# Designing an antibody against a DUF4162 domain

The target's only proline sits in a loop just beyond a run of acidic residues, and the starting antibody Fv lies across both features. The target is a DUF4162 domain-containing protein from unclassified Theionarchaea, and the sequence may represent just one domain of it.

Target: MEEAIRTENVTFLNDITEEDFDIPQISIVSVENRTVRFKVTGSMDDVIKHLSHFEIKDLVSRGVSVEDIFMHYYGD

Starting design: VH: EVKLQESGPGLVAPSQSLSITCTVSGFSLTDYSINWVRQPPGKGLEWLGMIYPRGPELYNSALKSRLSISKDNSKSQVFLKMNSLQTDDTARYYCARKKKLDGTFAIYYWGQGTSVTVSS VL: DIELTQSPASLAVSLGQRATISCRASKSDSSNGNNFMFWYQQKPGQPPKLLIYLASNRASGVPDRFWGSGSGTDFTLNIHPVEEEDAATYYCQHLAYGGITFGAGTKLEIK

Backbone model:
């Protein structure tokens, strides 16, 4: 379950845009203020190297649980 | 209306440096990346590099040691510098902007390009 | 670093026939199932124009007679029926973390 979907939340010290994260290794879920939420779809190493170009305040990484999938289906 | 326009020196001697300015309008450089692409006469396209909205740059690995990309957001200008020019650097130089599409971004808006000839 | 091999380098096609242009990548990049392959058309004296994105999606305003296909390392651009306005050079382009790579181009001439 958790291996199928990985979701990251990164908060930056400065304003950012969706195009700042235009790389093939991620699929953007949302960009709000200085926080990007995305799924990693390729090499995590490439993702981490890309993030290293920005000033990062916080990174939260979590797997998707059965409960999260359930809420996604019914949460809209 | 999205526009990009390149301005460069035209003729440059070998071993000298190239400086090209891309002036943009209809959008902010704080929101969009700018890509540089060149095309030698009668030959194909070669990506040179890009600058992201918040400032990191990427470069073609074969040319990285000779390239520098920078910008001035307030003047809507992006700058390409290339050192140690040789005759095979003769090309038309373009700046280009991506467009958001479903599931990706793709280069979509191009300047007309500026011709640079490297000759003694 | 990915290399792209386009073939043929040039072809001549009669009006109404099919043109098929190949692009092979030195590595497979199937992140998230998307094929980060793009096709551009360039007519003399003009900058390139986007035709196909993510291997198979037509850009806005591109006629149905253009279509892309493929996955993994092998991609094609098809044009059918070929019209006079299609005389141009066609480039494949790959997107990776480290940047963009273009194929060498395929020149299409109309007989």
């Amino acid at each position: 379950m958790e291996e199928a979907i990985r979701t990251e939340n990164v908060t930056f010290l400065n304003d950012i845009t969706e195009e700042d994260f235009d790389i093939p290794q991620i699929s953007i879920v949302s960009v709000e203020n200085r926080t990007v939420r995305f799924k990693v779809t390729g090499s995590m190493d490439d993702v981490i190297k890309h993030l290293s170009h920005f000033e990062i305040k916080d990174l939260v990484s979590r797997g998707v649980s059965v409960e999260d999938i359930f809420m996604h289906y019914y949460g809209d | 209306e999205v526009k990009l326009q390149e301005s460069g020196p035209g003729l440059v001697a070998p071993s000298q440096s190239l400086s090209i300015t891309c002036t943009v309008s209809g959008f902010s450089l704080t929101d969009y990346s700018i890509n540089w692409v060149r095309q030698p006469p009668g030959k194909g396209l070669e990506w040179l590099g890009m600058i992201y909205p918040r400032g990191p740059e990427l470069y073609n690995s074969a040319l990285k040691s000779r390239l520098s990309i920078s910008k001035d957001n307030s003047k809507s200008q992006v700058f390409l510098k290339m050192n140690s020019l040789q005759t095979d650097d003769t090309a038309r130089y373009y700046c280009a902007r991506k467009k958001k599409l479903d599931g990706t971004f793709a280069i979509y808006y191009w300047g007309q390009g500026t011709s640079v000839t490297v000759s003694s | 670093d990915i290399e792209l091999t386009q073939s043929p380098a040039s072809l001549a096609v009669s009006l109404g026939q099919r043109a098929t242009i190949s692009c092979r990548a030195s590595k497979s990049d199937s992140s998230n199932g998307n094929n980060f392959m793009f096709w551009y058309q360039q007519k003399p004296g003009q900058p390139p124009k986007l035709l196909i994105y993510l291997a198979s999606n037509r850009a806005s305003g591109v006629p149905d007679r253009f279509w892309g296909s493929g996955s993994g390392t092998d991609f094609t651009l098809n044009i059918h029926p070929v019209e006079e306005e299609d005389a141009a050079t066609y480039y494949c382009q790959h997107l990776a973390y480290g940047g963009i790579t273009f194929g060498a181009g395929t020149k299409l001439e109309i007989k």

All structures and binding effects described here are computed predictions, not laboratory measurements. Numbering runs sequentially along each chain rather than following an antibody scheme. Binder residues are marked heavy or light, and all others belong to the target.

At the start, the heavy chain faces the acidic Asp15, Glu18, Glu19, Asp20 and Asp22, while the light chain covers Pro24 and reaches the helix bearing Asp46 and His50. Each variant is built from and compared with the template, the best design so far.

## 1. Heavy D31E

What happens when an acidic side chain in CDR-H1 grows by one carbon?

Result: The variant ranks worse, and the template stays. Heavy Asp31 only grazes Thr17 and Glu19, and the glutamate grazes Glu19 alone. A longer side chain may bring negative charge nearer the acidic patch, but such faint contacts explain little.

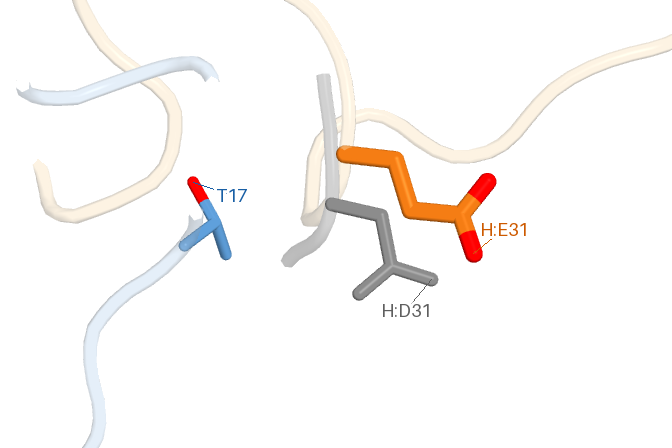
Heavy D31E near target Thr17, with the old side chain gray, the new one orange and target residues blue. Here and below, any dashes link polar atoms that lie close in one sampled model; the text follows the consensus of the predictions, so the two can differ.

## 2. Heavy T30N and heavy T104H

How does the design fare with asparagine and histidine replacing threonines in CDR-H1 and CDR-H3?

Result: Predicted binding is improved, and both mutations enter the template. Heavy position 30 skims Thr17 before and after, while heavy position 104 has no consistent target partner with either side chain. The contacts do not explain the gain, and neither mutation can be credited alone.

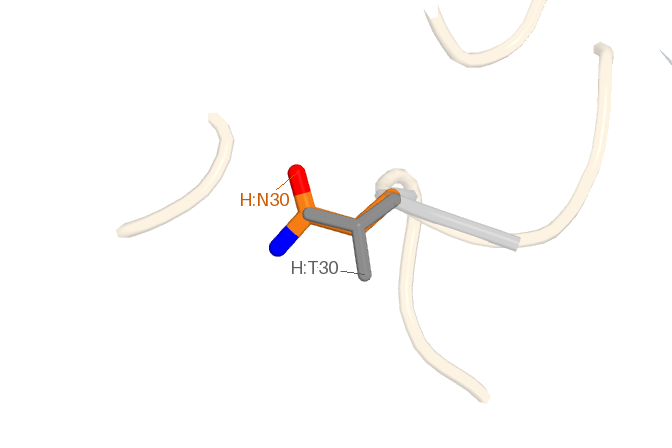
Heavy T30N, with no target residue near enough to draw.

## 3. Heavy Y52R

What does exchanging an aromatic ring for a positive charge do in CDR-H2?

Result: The variant comes out ahead in the prediction and becomes the template. Heavy Tyr52 lies against Glu19, Asp20 and His50. Arginine keeps the latter two contacts and adds a hydrogen bond to the Asp22 backbone. Its charge and long reach as a hydrogen-bond donor probably suit this acidic stretch.

CDR-H3 also engages more closely. Heavy Lys98 settles against Asp22, heavy Lys100 against Glu18, and heavy Gly103 forms a backbone-to-backbone hydrogen bond with Ile28.

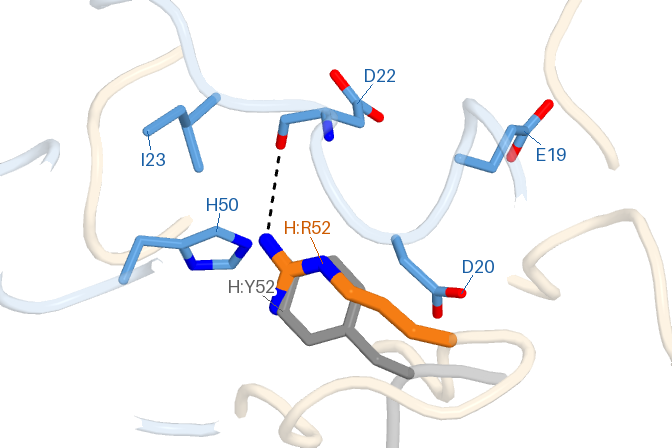
Heavy Y52R among target Glu19, Asp20, Asp22 and His50.

## 4. Heavy S33Y and light D29W

What follows from placing large aromatic residues in both CDR-H1 and CDR-L1?

Result: The pair ranks far worse and is dropped. In the template, heavy Ser33 hydrogen-bonds to Glu19 through both backbone and side chain, while light Asp29 just brushes Gln25. The variant cannot be placed reliably on the target, so its contacts are unknown. Tyrosine may crowd the space beside Glu19, although the tryptophan could also contribute.

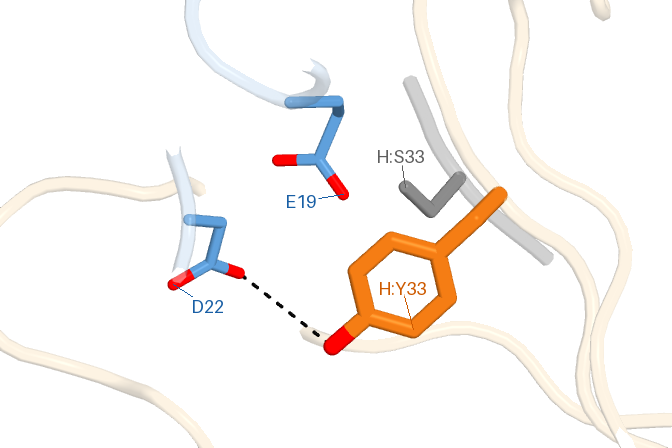
Heavy S33Y with target Glu19 and Asp22.

## 5. Light S31R

How does an arginine compare with a small polar residue in CDR-L1?

Result: Predicted binding is essentially unchanged, so the template keeps serine. Light Ser31 sits at the fringe of Gly42 and Ser43. Arginine rests against Ser43, bonds to it backbone to backbone, and forms salt bridges with Asp45 and Asp46. Light Asn32 also meets Pro24. The cost of stripping water from the charges and ordering a flexible side chain may cancel these additions.

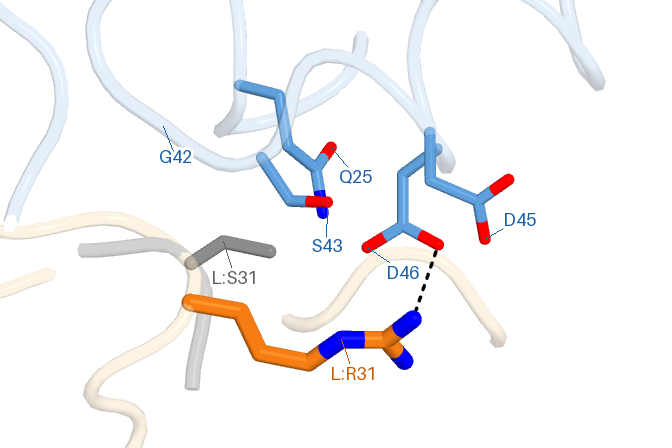
Light S31R near target Gly42, Ser43, Asp45 and Asp46.

## 6. Heavy G55R

What if the glycine at this CDR-H2 position becomes arginine?

Result: Predicted affinity falls sharply, and the mutation is discarded. Heavy Gly55 hydrogen-bonds to Asp20 through its backbone. Arginine instead makes a salt bridge with Asp20 and lies against it and Phe54, while the heavy Phe105 backbone gains a bond to Asp22.

However, heavy Arg52 loses its contact with Asp20, and heavy Pro53 loses both Glu19 and Asp20. The added side chain seems to disturb a close loop fit that is worth more than the salt bridge.

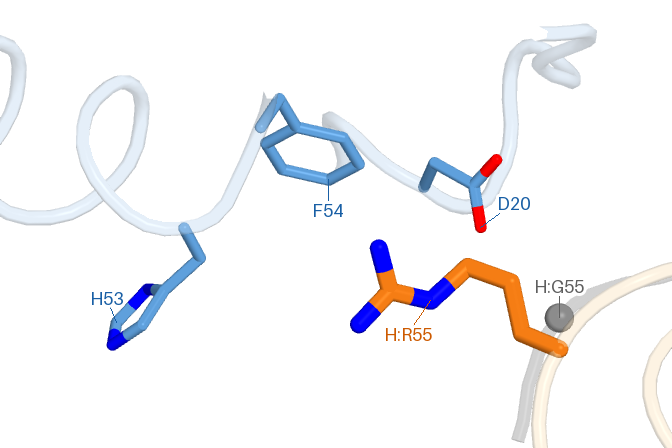
Heavy G55R with target Asp20, His53 and Phe54, the old binder overlaid on the new pose.

## 7. Heavy G55N and heavy D102N

How do asparagines fare in place of that glycine and a CDR-H3 aspartate?

Result: The variant comes out behind in the prediction, and neither mutation is kept. Heavy Asn55 trades the bond to Asp20 for one to the Asp15 backbone and touches Phe54. Heavy position 102 loses its glancing contact with Ser27.

The binder shifts, gaining contacts that include a salt bridge from heavy Arg54 to Asp15, but heavy Arg52 and heavy Pro53 again lose packing. This fits a preference for glycine at heavy position 55, though the second mutation clouds the comparison.

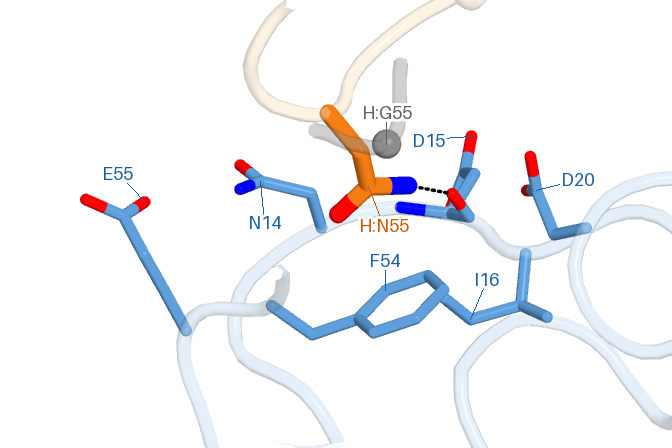
Heavy G55N near target Asp15, Asp20 and Phe54, the old binder overlaid on the new pose.

## 8. Light Y97N

What changes when a CDR-L3 tyrosine shrinks to an amide?

Result: The variant ranks about level with the template, which keeps tyrosine. The ring lies against Ile23, Asp46 and His50, whereas asparagine hydrogen-bonds to Gln25 and Asp46. Heavy Lys98 loses its packing against Asp22, and heavy His104 loses a contact it has by now with Pro24. The new polar bonds may roughly offset the lost packing.

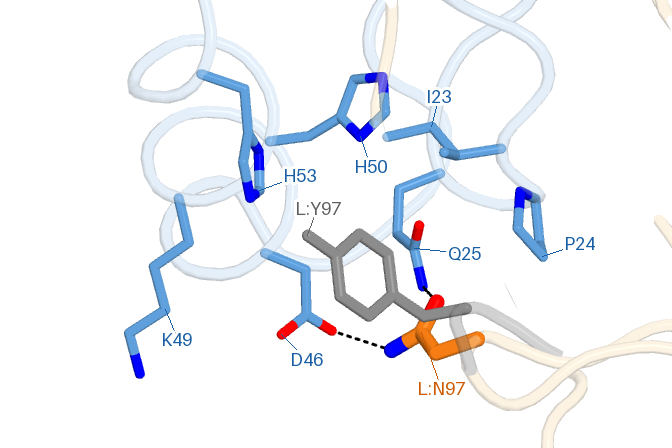
Light Y97N among target Ile23, Gln25, Asp46 and His50.

## 9. Heavy P53L and heavy G103I

What happens when branched hydrophobic residues replace a CDR-H2 proline and a CDR-H3 glycine?

Result: The pair is predicted to impair binding severely, and the template stands. Heavy Pro53 normally nestles against Thr17, Glu19 and Asp20, and heavy Gly103 bonds to the Ile28 backbone. The variant yields no dependable arrangement of the complex. Proline and glycine both have unusual backbone preferences, so either replacement could reshape its loop.

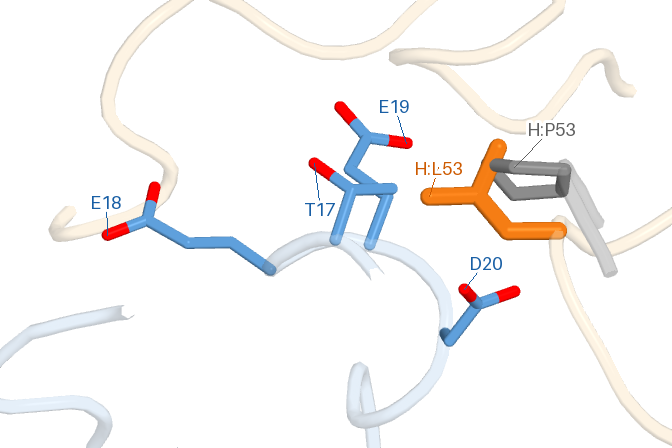
Heavy P53L beside target Thr17, Glu18, Glu19 and Asp20, the variant overlaid on the earlier design's pose.

## 10. Heavy K100T

How does a short, neutral side chain compare with this CDR-H3 lysine?

Result: Predicted binding is reduced, so lysine stays. Heavy Lys100 lies along Glu18 and forms a salt bridge with it, while threonine manages only a faint contact with Asp22. Heavy His104 also parts from Pro24. Engaging Glu18 probably takes the length and charge that threonine lacks.

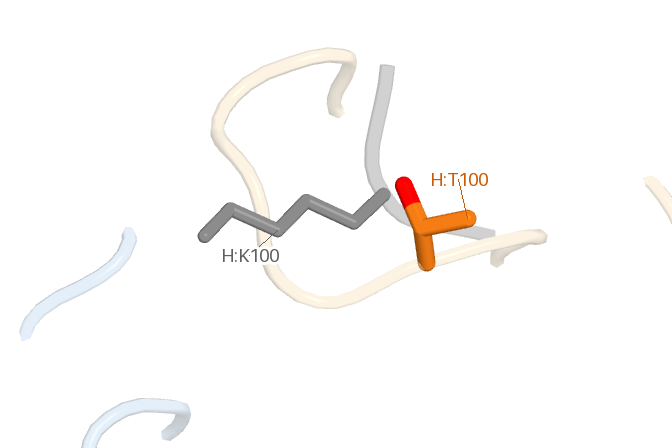
Heavy K100T, the old binder overlaid on the new pose, with no target residue near enough to draw.

## 11. Heavy R54V

What is the effect of valine in place of a CDR-H2 arginine?

Result: This variant ranks worse and is set aside. Heavy Arg54 rests against Asp15 and hydrogen-bonds to its backbone. Valine preserves the loop's backbone bond to Asp20 and touches that residue, but no longer reaches Asp15.

Light Asn32 gains contact with Thr41, while heavy His104 loses Pro24 and Ile26, and heavy Lys98 loses packing against Asp22. A long, positive side chain appears better suited to this acidic edge.

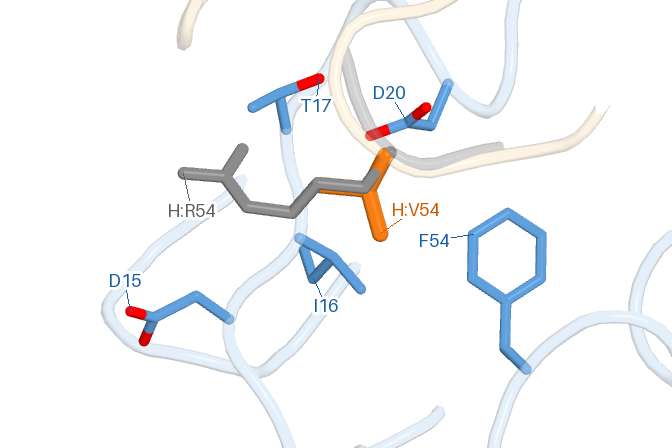
Heavy R54V near target Asp15, Ile16, Asp20 and Phe54.

## 12. Heavy R52S and light F36H

What comes of pairing a serine in CDR-H2 with a histidine in CDR-L1?

Result: Predicted affinity falls steeply, and both mutations are dropped. Serine scarcely reaches Asp20 and gives up the arginine's contacts with His50 and the Asp22 backbone. Light His36 still covers Pro24, as phenylalanine does.

CDR-L1 gains hydrogen bonds to Pro24 and Thr41, but the heavy chain loses further contacts, including its bond to Ile28. Removing the arginine is a plausible cause, though a more polar ring beside Pro24 may share the blame.

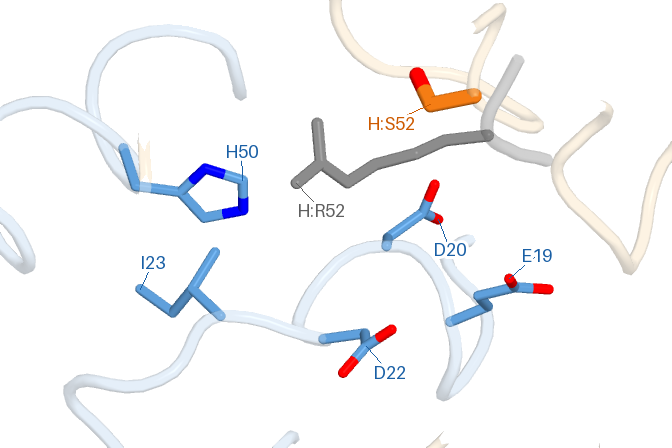
Heavy R52S among target Glu19, Asp20, Asp22 and His50.

## 13. Heavy S33K

How does a lysine fare in CDR-H1, facing the acidic patch?

Result: It comes out far behind in the prediction, and serine remains. Lysine keeps the backbone bond to Glu19 but replaces the serine hydroxyl's bond with packing. It also reaches Asp22, making a salt bridge and a bond to that residue's backbone.

Although light Tyr97 gains a bond to His50, CDR-H3 loses contacts with Asp22, Pro24 and Ile28. The lysine may intrude where heavy Lys98 already sits. Together with the tyrosine variant, this suggests that heavy position 33 has little room to spare.

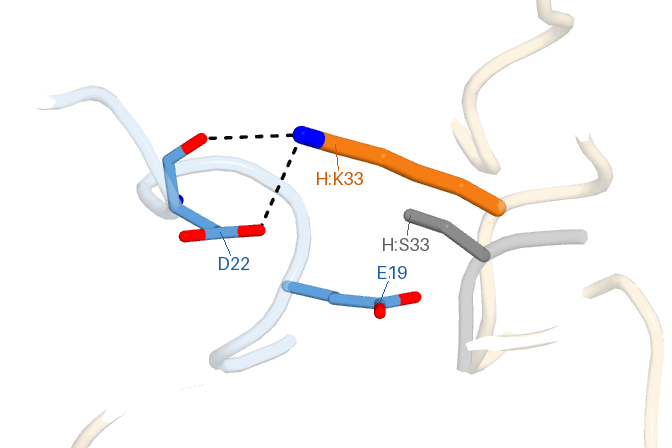
Heavy S33K with target Glu19 and Asp22.

## 14. Heavy R52G and light N32E

What happens with a glycine in CDR-H2 and a glutamate in CDR-L1?

Result: Predicted binding is greatly reduced, leaving the template as it is. Neither new residue holds a lasting target contact. The arginine's interactions with Asp20, Asp22 and His50 vanish, as does the slight touch of light Asn32 on Thr41.

Heavy Arg54 and heavy Gly55 also lose their backbone bonds to Asp20, and light Tyr97 leaves Ile23. Heavy Arg52 may help seat its whole loop, but the glutamate's effect cannot be separated out.

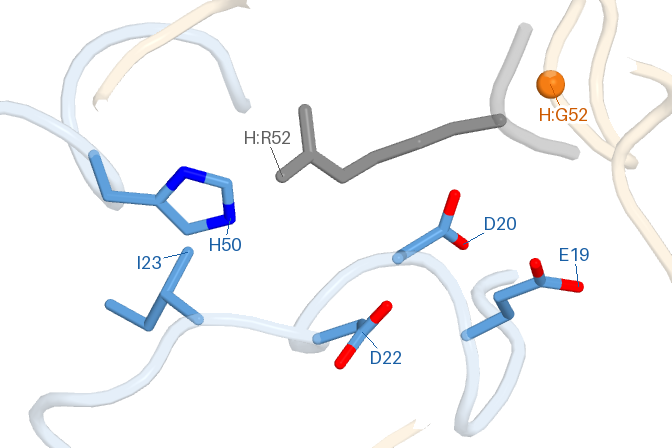
Heavy R52G among target Glu19, Asp20, Asp22 and His50.

## 15. Heavy K98G

What does removing a lysine side chain near the base of CDR-H3 do?

Result: The mutation is predicted to impair binding and is not kept. Heavy Lys98 lies against Asp22 in a salt bridge, whereas glycine only skims Glu19. Heavy His104 and heavy Phe105 pick up hydrogen bonds to Asp22, but heavy Ser33 loses its side-chain bond to Glu19, and CDR-H3 loses contacts with Pro24 and Ile28. The new bonds apparently do not make up for the charge pair and these other losses.

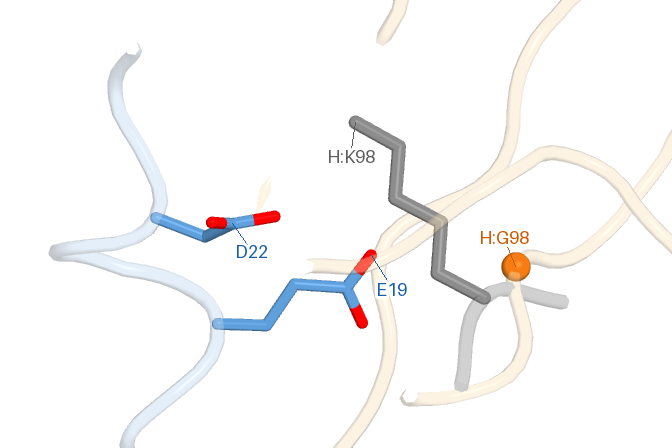
Heavy K98G with target Glu19 and Asp22.

## 16. Light F36M

How does methionine compare with phenylalanine in CDR-L1?

Result: Predicted affinity rises, and the mutation joins the template. Both side chains rest against Pro24, so the contacts alone do not explain the difference. Methionine is nonpolar but flexible, and may fit around the proline more comfortably than a rigid ring.

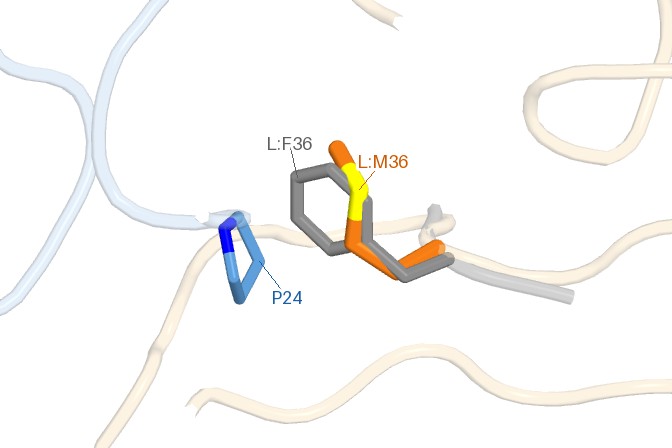
Light F36M beside target Pro24.

## The final design

The best design carries heavy T30N, heavy Y52R, heavy T104H and light F36M. It ranks far better than the start, and its interface is predicted with confidence.

Final design: VH: EVKLQESGPGLVAPSQSLSITCTVSGFSLNDYSINWVRQPPGKGLEWLGMIRPRGPELYNSALKSRLSISKDNSKSQVFLKMNSLQTDDTARYYCARKKKLDGHFAIYYWGQGTSVTVSS VL: DIELTQSPASLAVSLGQRATISCRASKSDSSNGNNMMFWYQQKPGQPPKLLIYLASNRASGVPDRFWGSGSGTDFTLNIHPVEEEDAATYYCQHLAYGGITFGAGTKLEIK

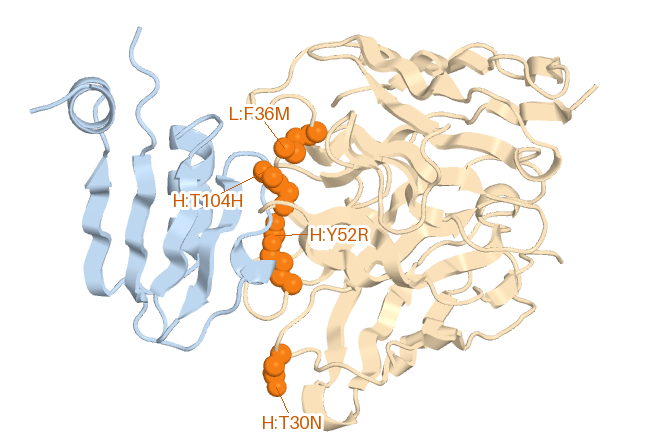
The final complex, with the target pale blue, the binder pale orange and side chains that differ from the start as orange spheres.

## What this target wants from a binder

The predictions favor long, positive side chains at particular places along the acidic patch: heavy Arg52 at Asp20 and the Asp22 backbone, heavy Arg54 at Asp15 and Asp20, heavy Lys98 at Asp22, and heavy Lys100 at Glu18.

Between them, they favor small residues that allow a close approach, with heavy Ser33 bonding to Glu19 and heavy Gly55 to Asp20. Heavy Pro53 and heavy Gly103 also look worth keeping, though they are tested only together. In the final model, heavy His104 bonds to the Ile26 backbone, and the untested heavy Phe105 spans Glu18, Glu19, Asp22 and Ile28.

Over Pro24, the predictions favor flexible, nonpolar light Met36, alongside the untested light Leu95. Light positions 31 and 97 tolerate the polar replacements tried, without gain.

The predictions argue against shortening the four basic side chains or adding bulk at heavy positions 33 and 55. Even on this acidic surface, a new salt bridge can come with much lower predicted affinity when neighboring contacts are lost.